The target was the long-chain-fatty-acid--CoA ligase FadD13 from Actinomycetes.

Target sequence: MYIAGREDDMIVSGGENVFATEVENVLAHHPAIADVGVIGVPDNEFGQRLRAYIQPRDDVAAPTPDEVKAFVRERLERYKTPRDVVFVNSLPRNPTGKLLRSRLHQFDETTTPSAAPPGLAAGGKPE

Starting minibinder sequence: GPLEQIRINIQLINLNLTLIRRALRRMERTDDPADRARDREKIEYSREQVRLRLAAIRRLIAAHQ

Folding the sequences together gives this model.
């Protein structure tokens, strides 16, 4: 069988292939969502997990994270349901409207930089 | 860079504060326990986002030096 999907849109979660655009298309139909982007992020248990970035509409009540997840779960296989929901003001798109997925990480909570000294004897790296 | 990341975190704080305010206003206008529970969930999610984003700003300021 030939795979016709785009490789940069495919997320492997728990050994399952998930196309980001499939989840995005479903969420785009939610009446309280103005725009959406989905990516895979590293996950210790599943390899990757899905993170949804949601721009809520201004004129209606925003969905809860559980409502976002339920909307997908009701319409797609359970493994395609985002585990993370992040609300944002706007999604990064180029002038033709294409989602700039590589810029979505800018909305993630910044992890501590590797400025911490190697003070963990068990986990530290030698110089 | 780090200044742009600080700006993004401030924007997300402002968004989440707006979501909290809207949920509180809806709770003032409804007695339905299910609607009130949904609004409490929104508030708790957004409060946690504000806390996380403030912490991120502190780390970015510290790392900028």
């Amino acid at each position: 069988m030939y795979i016709a999907g785009r490789e940069d849109d495919m997320i492997v979660s728990g050994g399952e292939n998930v196309f980001a655009t499939e989840v995005e298309n479903v969420l785009a139909h939610h009446p309280a969502i103005a725009d959406v982007g989905v990516i895979g992020v590293p996950d210790n248990e599943f390899g990757q997990r899905l993170r949804a970035y949601i721009q809520p509409r201004d004129d209606v009540a925003a969905p809860t994270p559980d409502e976002v997840k339920a909307f997908v779960r009701e319409r797609l296989e359970r493994y395609k349901t985002p585990r993370d929901v992040v609300f944002v003001n706007s999604l990064p798109r180029n002038p033709t409207g294409k989602l700039l997925r590589s810029r979505l990480h800018q909305f993630d909570e910044t992890t501590t930089p590797s400025a911490a000294p190697p003070g963990l004897a068990a986990g530290g790296k030698p110089e | 860079g780090p200044l742009e990341q600080i700006r993004i975190n401030i924007q997300l704080i402002n968004l989440n504060l707006t979501l909290i305010r809207r949920a509180l206003r809806r709770m003032e206008r409804t007695d339905d326990p299910a609607d009130r529970a949904r609004d409490r969930e929104k508030i708790e999610y957004s409060r946690e986002q504000v806390r996380l984003r403030l912490a991120a700003i502190r780390r970015l300021i510290a790392a900028h030096q």

Every structure and outcome here came from computation, and no affinity was measured.

With R53M, in its second helix, the binder was predicted to bind the target far less tightly. The arginine had hydrogen-bonded to the backbone of target F107 and D108, and with methionine the model could not place the binder reliably. Methionine is long but cannot donate a hydrogen bond from its side chain, so the lost bonds were a likely cause. The starting design remained the baseline, the best so far and the one we compare against.

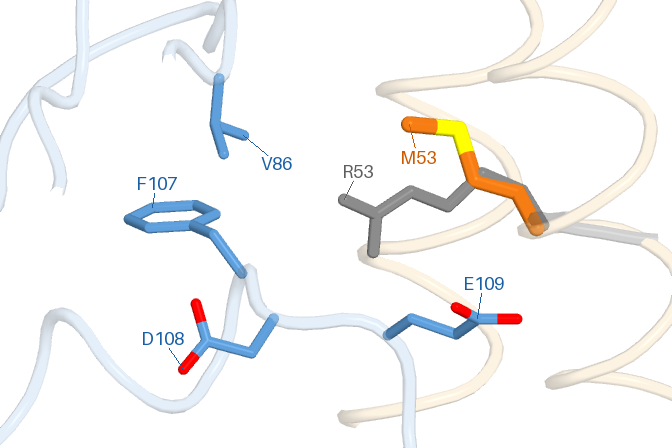
R53M is laid onto the earlier pose near target V86, F107, D108 and E109, with the old side chain gray, the new one orange and target residues blue. These views use one predicted model apiece and draw its polar contacts as dashes; the text goes by what most predictions agree on, which may be fewer bonds.

Given Q11E in the first helix and K42R in the second, the design was expected to surpass the baseline in binding by a wide margin. Binder Q11 had only grazed target N89, whereas E11 made a backbone hydrogen bond with it. Binder R42 kept the lysine's hydrogen bond to the backbone of target A62 and its contact with T64, and added a salt bridge to target E67. Elsewhere, binder E41 gained a hydrogen bond to target T64, while binder R53 lost its bond to target D108. This comparison alone could not divide the credit, and both mutations went into the new baseline.

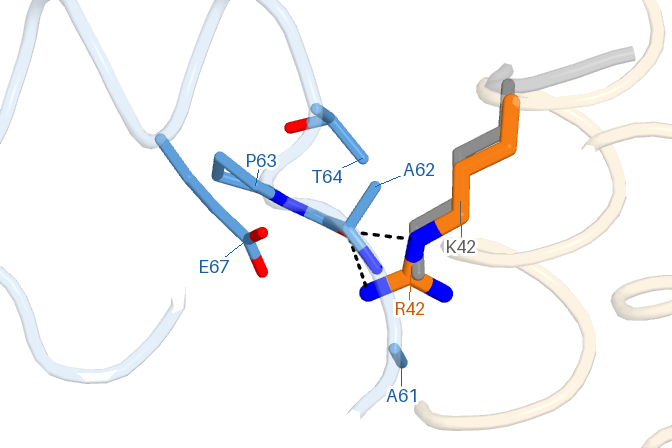
K42R is shown with target A61, A62, P63, T64 and E67.

When L12Q and R22H were introduced into the first helix, the modelled complex was much weaker. Binder L12 had rested against target V88 and F107, and glutamine traded that hydrophobic contact for a hydrogen bond to the backbone of target F87. Binder R22 had only brushed target R57 and D58, and histidine found no lasting partner. The bond from binder E41 to target T64 also disappeared. Losing the leucine's packing was a plausible cause, but the histidine could have contributed too. Neither mutation was kept.

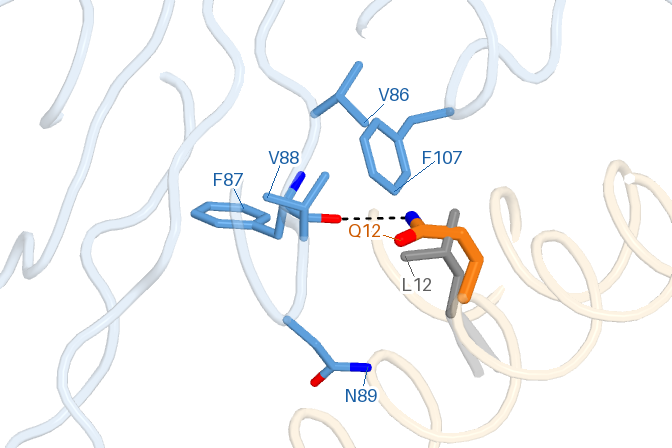
L12Q is shown with target V86, F87, V88, N89 and F107.

Owing to Q5R, near the start of the first helix, the predicted complex strengthened. The glutamine had made only glancing contact with target Q106, and the arginine made equally light contact with target T111 and T112, so the contacts did not explain the gain. A positive charge may have suited the target's nearby acidic D108 and E109. Q5R joined the baseline.

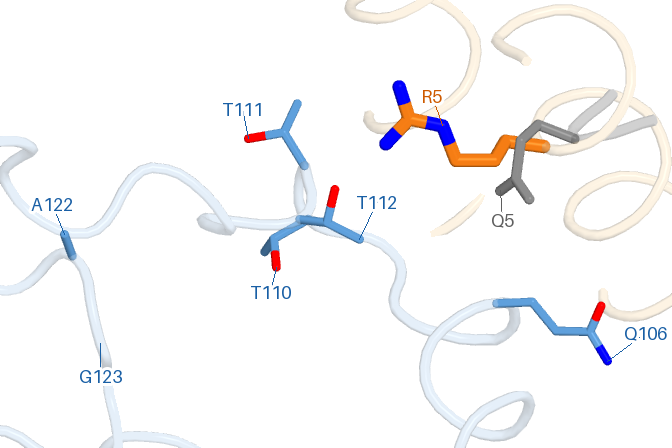
Q5R is shown with target Q106, T110, T111 and T112.

With L12V, the binder appeared in the model to hold the target far less tightly. Where leucine had packed against target V88 and F107, valine just skimmed them, along with V86 and F87. The binder shifted, and its E41 lost the hydrogen bond to target T64 while its R53 stopped packing against target E109. Valine is hydrophobic too, but it is a carbon shorter and probably lacked the reach. Leucine stayed.

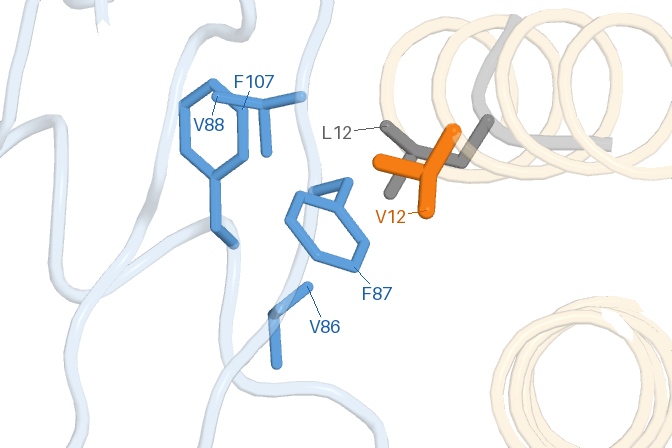
L12V is shown with target V86, F87, V88 and F107.

Given L12K, the design was expected to fall far short of the baseline in binding. The leucine's fit against target V88 and F107 gave way to a complex with no trustworthy arrangement. Lysine has length to spare, but it would bring a charge to a greasy patch. Taken with valine and glutamine, this suggested that the position needed both reach and a nonpolar tip. The baseline was unchanged.

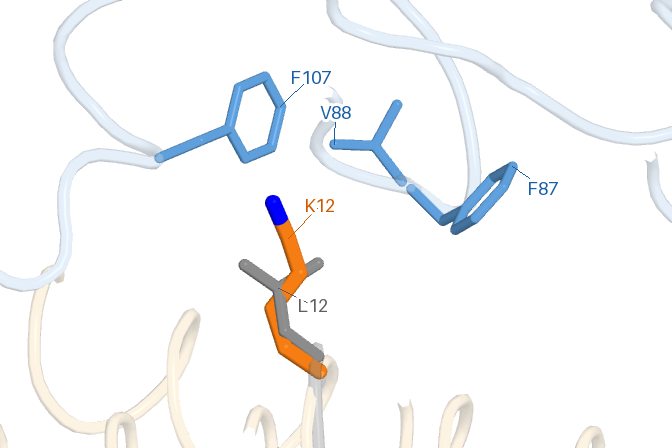
L12K is laid onto the earlier pose beside target F87, V88 and F107.

When Y45W was introduced into the second helix, the computed complex was weaker. The tyrosine had packed against target P65 and F87 while hydrogen-bonding to the backbone of target V85. Tryptophan preserved the packing but lost that bond, perhaps because its bulkier ring held its donor in a different place. Binder R22 gained contact with target D58, while binder E41 lost its bond to target T64. The mutation was dropped.

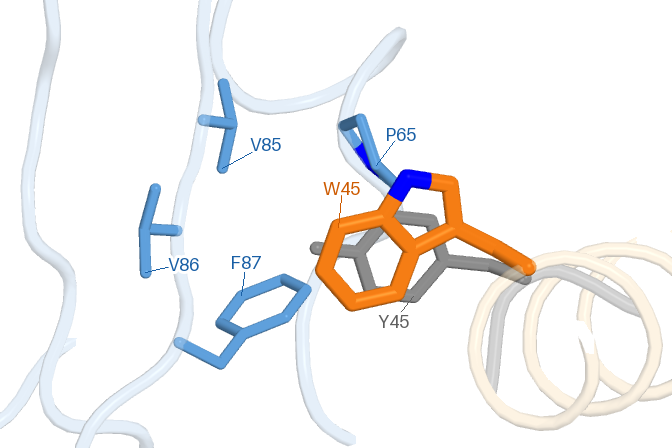
Y45W is shown with target P65, V85, V86 and F87.

Owing to R42K, which restored the original lysine, the predicted complex weakened sharply. Lysine still bonded to the backbone of target A62 and lay against T64, but the salt bridge to target E67 was gone. Farther along the helix, binder R53 and R59 lost their hold on target E109. This reversal isolated position 42 and suggested that arginine had mattered in the earlier paired gain, possibly because its broad, flat tip can serve several partners at once. Arginine was retained.

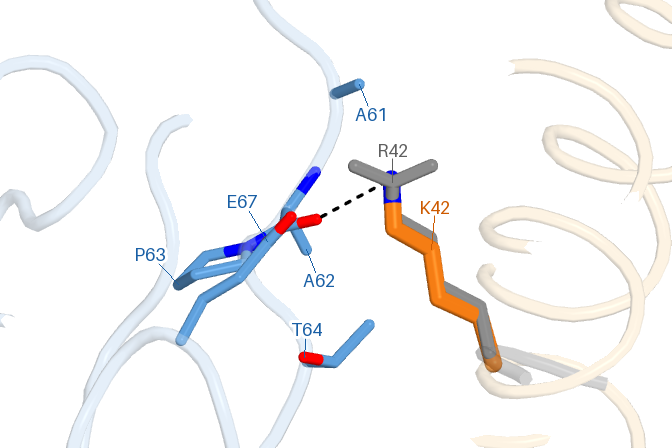
R42K is shown with target A61, A62, P63, T64 and E67.

With Y45L, the binder was predicted to bind much less tightly, and no dependable pose emerged. Leucine offered neither the flat ring that had lain against target P65 and F87 nor a polar group for the backbone of target V85. Hydrophobicity alone was apparently not enough here, and the baseline stood.

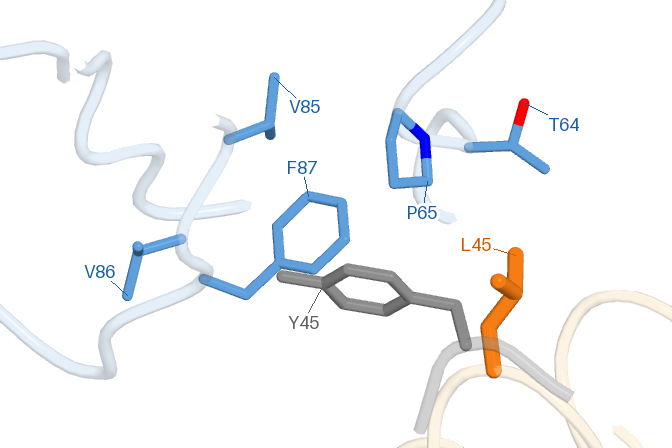
Y45L is shown with target T64, P65, V85, V86 and F87.

Given R26Y, late in the first helix, the design was expected to bind less well than the baseline. Arginine had packed against target A61, and tyrosine touched both V60 and A61. Binder R22 gained contacts with target R57 and D58, and binder R38 with target E67. However, binder L19 came away from target F87, and binder R42 from target A62 and T64. The local gain seemed to cost more important contacts elsewhere, and tyrosine was not adopted.

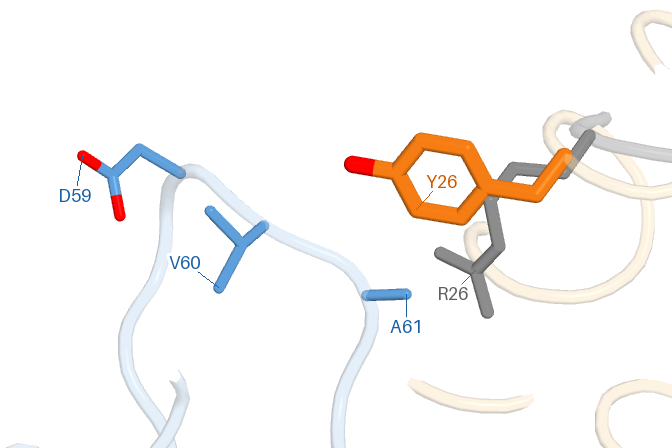
R26Y is shown with target D59, V60 and A61.

When R42H was introduced, the modelled complex was far weaker. Histidine packed against target A62, T64 and F87, but made neither the arginine's backbone hydrogen bond to A62 nor its salt bridge to E67. Binder E41 also let go of target T64, and binder R59 of target E109. Shorter and mostly uncharged, histidine probably could not replace the arginine's polar interactions, so R42 stayed.

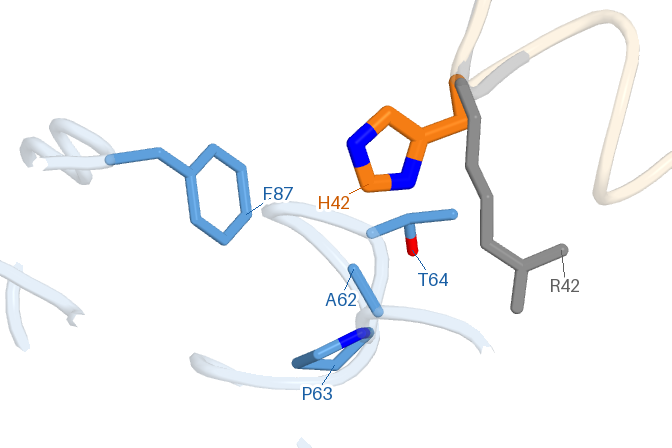
R42H is shown with target A62, P63, T64 and F87, with the old binder laid onto the new pose.

Owing to Y45H, the predicted complex strengthened. Histidine did what tyrosine had done, packing against target P65 and F87 and hydrogen-bonding to the backbone of V85. Around it, binder R38 gained packing with target T64 and binder E41 with target P65, although binder L12 lost contact with target F107. The smaller ring may have let this part of the helix settle closer while preserving the bond that tryptophan had lost. Y45H was carried forward.

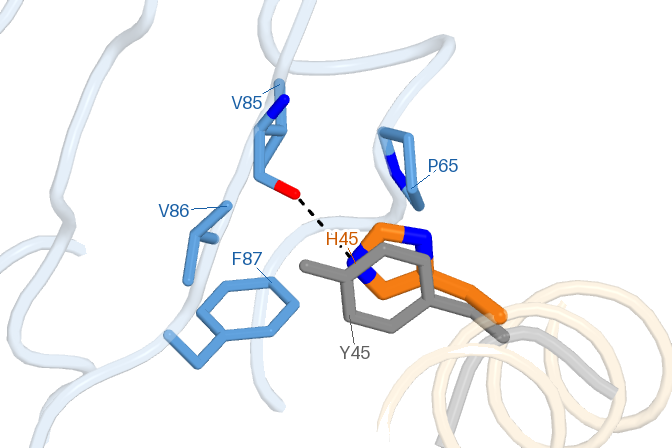
Y45H is shown with target P65, V85, V86 and F87.

With R53E, the binder appeared in the prediction to bind far less tightly. In this baseline, the arginine bonded to the backbone of target F107, packed against E109 and formed a salt bridge with it. Glutamate made no stable contact, and the binder moved. Its I8 lost target Q106, and its A56 and R59 lost target E109. Like methionine, glutamate could not donate the hydrogen bond, and it probably added repulsion from the acidic loop. The baseline kept R53.

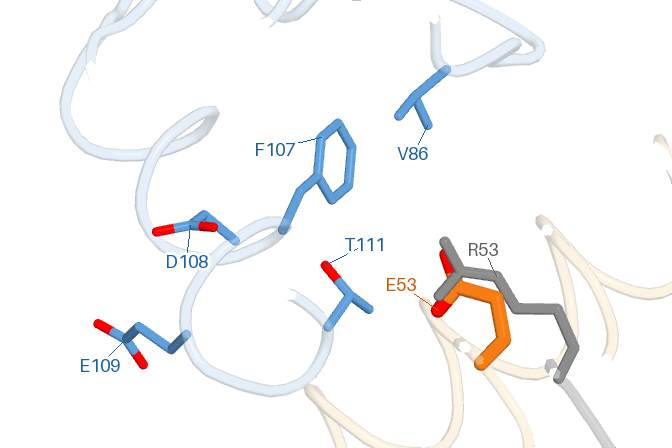
R53E is shown with target V86, F107, D108, E109 and T111.

Given I8L, in the first helix, the design was expected to fall short of the baseline in binding. Isoleucine had nestled against target Q106 and F107, but leucine held no consistent contact. The pose shifted, and binder R5 took up a salt bridge with target E109 while binder R53 lost its own. The two side chains are the same size, so the position of the branch probably mattered. Isoleucine remained.

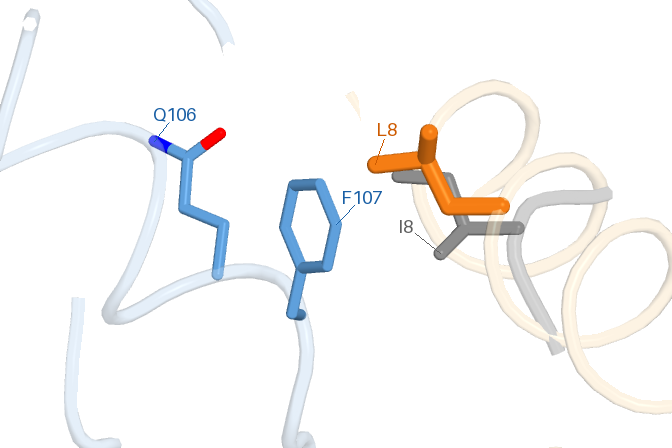
I8L is shown with target Q106 and F107.

When R26E was introduced, the computed complex was much weaker, and the binder's placement became uncertain. The arginine's only steady contact had been with target A61, which by itself hardly explained so large a loss. The target's D58 and D59 lie in the same loop, however, and may have favored a positive side chain over either neutral tyrosine or negative glutamate. The mutation was discarded.

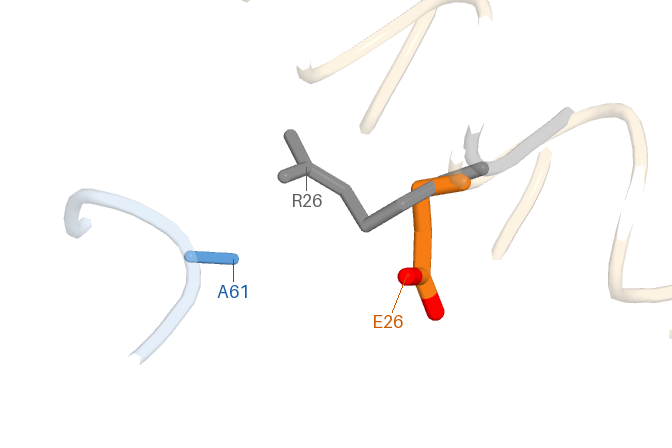
R26E is laid onto the earlier pose beside target A61.

Owing to I8N and L15I together, both in the first helix, the predicted complex weakened greatly. Asparagine at position 8 still touched target F107 but lost Q106. Isoleucine at position 15 kept the leucine's contacts with target F87, V88 and N89 and added P56. Binder L12 regained target F107, while binder R53 stopped packing against target E109 and came near the like-charged target R51. That repulsion or the more polar position 8 may have hurt, but neither mutation could be singled out, and neither was kept.

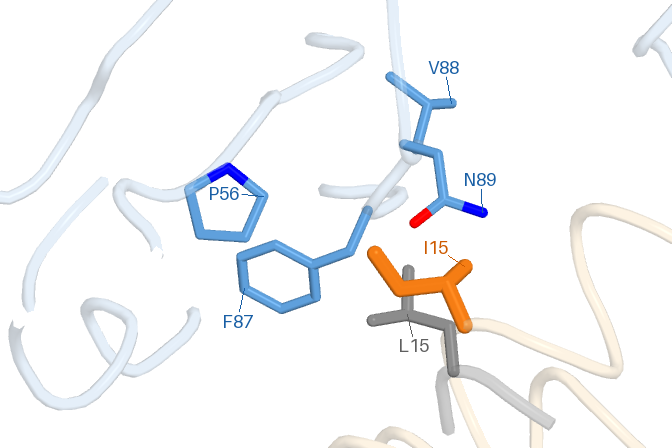
L15I is shown with target P56, F87, V88 and N89.

With E41F and L52V in the second helix, the binder was predicted to bind far less tightly. Binder E41 had packed along target T64, P65 and D66, hydrogen-bonding to T64 and the backbone of D66. Phenylalanine had no lasting contact, whereas valine at position 52 still packed against target E109 as leucine had. Binder L19 lost target F87, and binder R38 and R42 stopped packing against target T64. The contacts pointed toward position 41, though the pairing left this unproven. Both mutations were set aside.

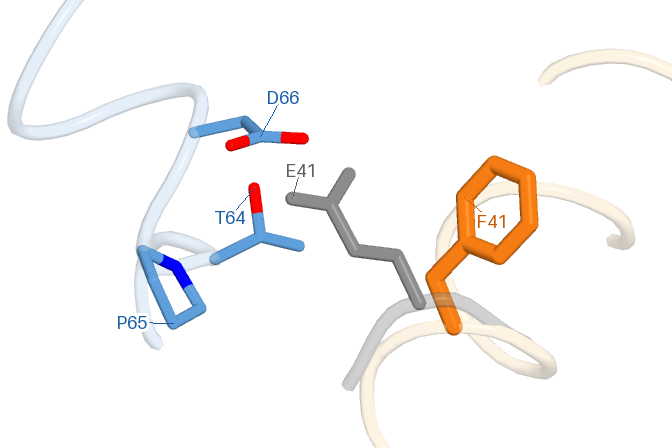
E41F is shown with target T64, P65 and D66.

Given E41R, the design was expected to fall far below the baseline in binding. You might have favored arginine, since the glutamate sat close to the like-charged target D66. Yet arginine found no steady partner, and binder L19, R38 and R42 lost the same packing as with phenylalanine. Glutamate can accept hydrogen bonds at the start of the target's helix, which neither replacement can do, and this probably outweighed the repulsion. E41 stayed.

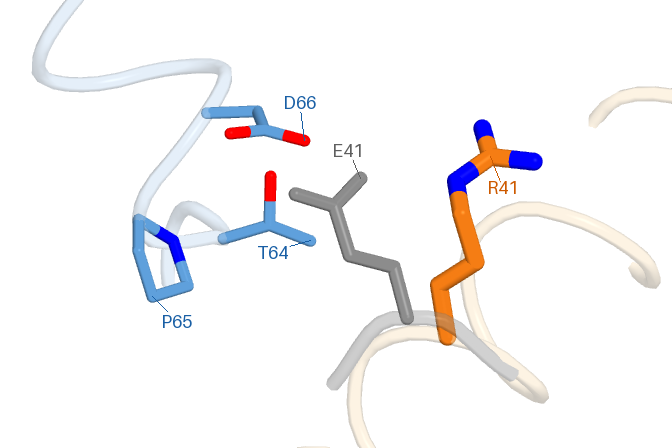
E41R is shown with target T64, P65 and D66.

The best design overall was therefore the one carrying Q5R, Q11E, K42R and Y45H. It was predicted to bind far better than the start, with a confidently modelled interface.

Its sequence was: GPLERIRINIELINLNLTLIRRALRRMERTDDPADRARDRERIEHSREQVRLRLAAIRRLIAAHQ

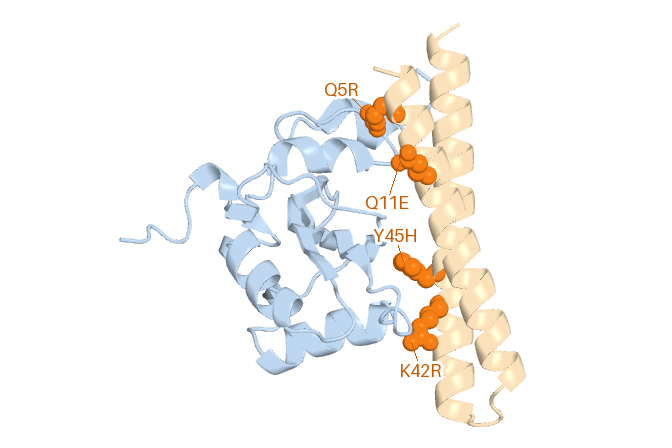
The whole final complex is shown with the target pale blue, the binder pale orange and the side chains that differ from the start as orange spheres.

So what did this target want? On the binder's first helix, the predictions favored hydrophobic side chains of the right shape: isoleucine at 8 against target Q106 and F107, and leucine at 12 against target V88. Binder L15 and L19 extended that surface over target F87. Arginine was favored at 5, which in the final model bonded to the backbone of target D108, and at 26, beside target A61. The value of binder E11 was never isolated.

On the second helix, the predictions favored glutamate at 41 for target T64 and D66, and arginine at 42 for target A62 and T64. In the final model, the salt bridge to target E67 came from binder R38 rather than R42. Position 45 did best with a compact ring that could both pack against target P65 and F87 and bond to the backbone of V85. Position 53 called for arginine to engage target F107 and E109, with binder L52, A56 and R59 also meeting E109.

The predictions argued against a shorter or polar residue at binder position 12, altered branching at 8, acids at 26 or 53, and replacing E41 or R42. They also disfavored side chains at 45 or 53 that gave up the hydrogen bond to the target's backbone, even when the replacement looked well suited to packing.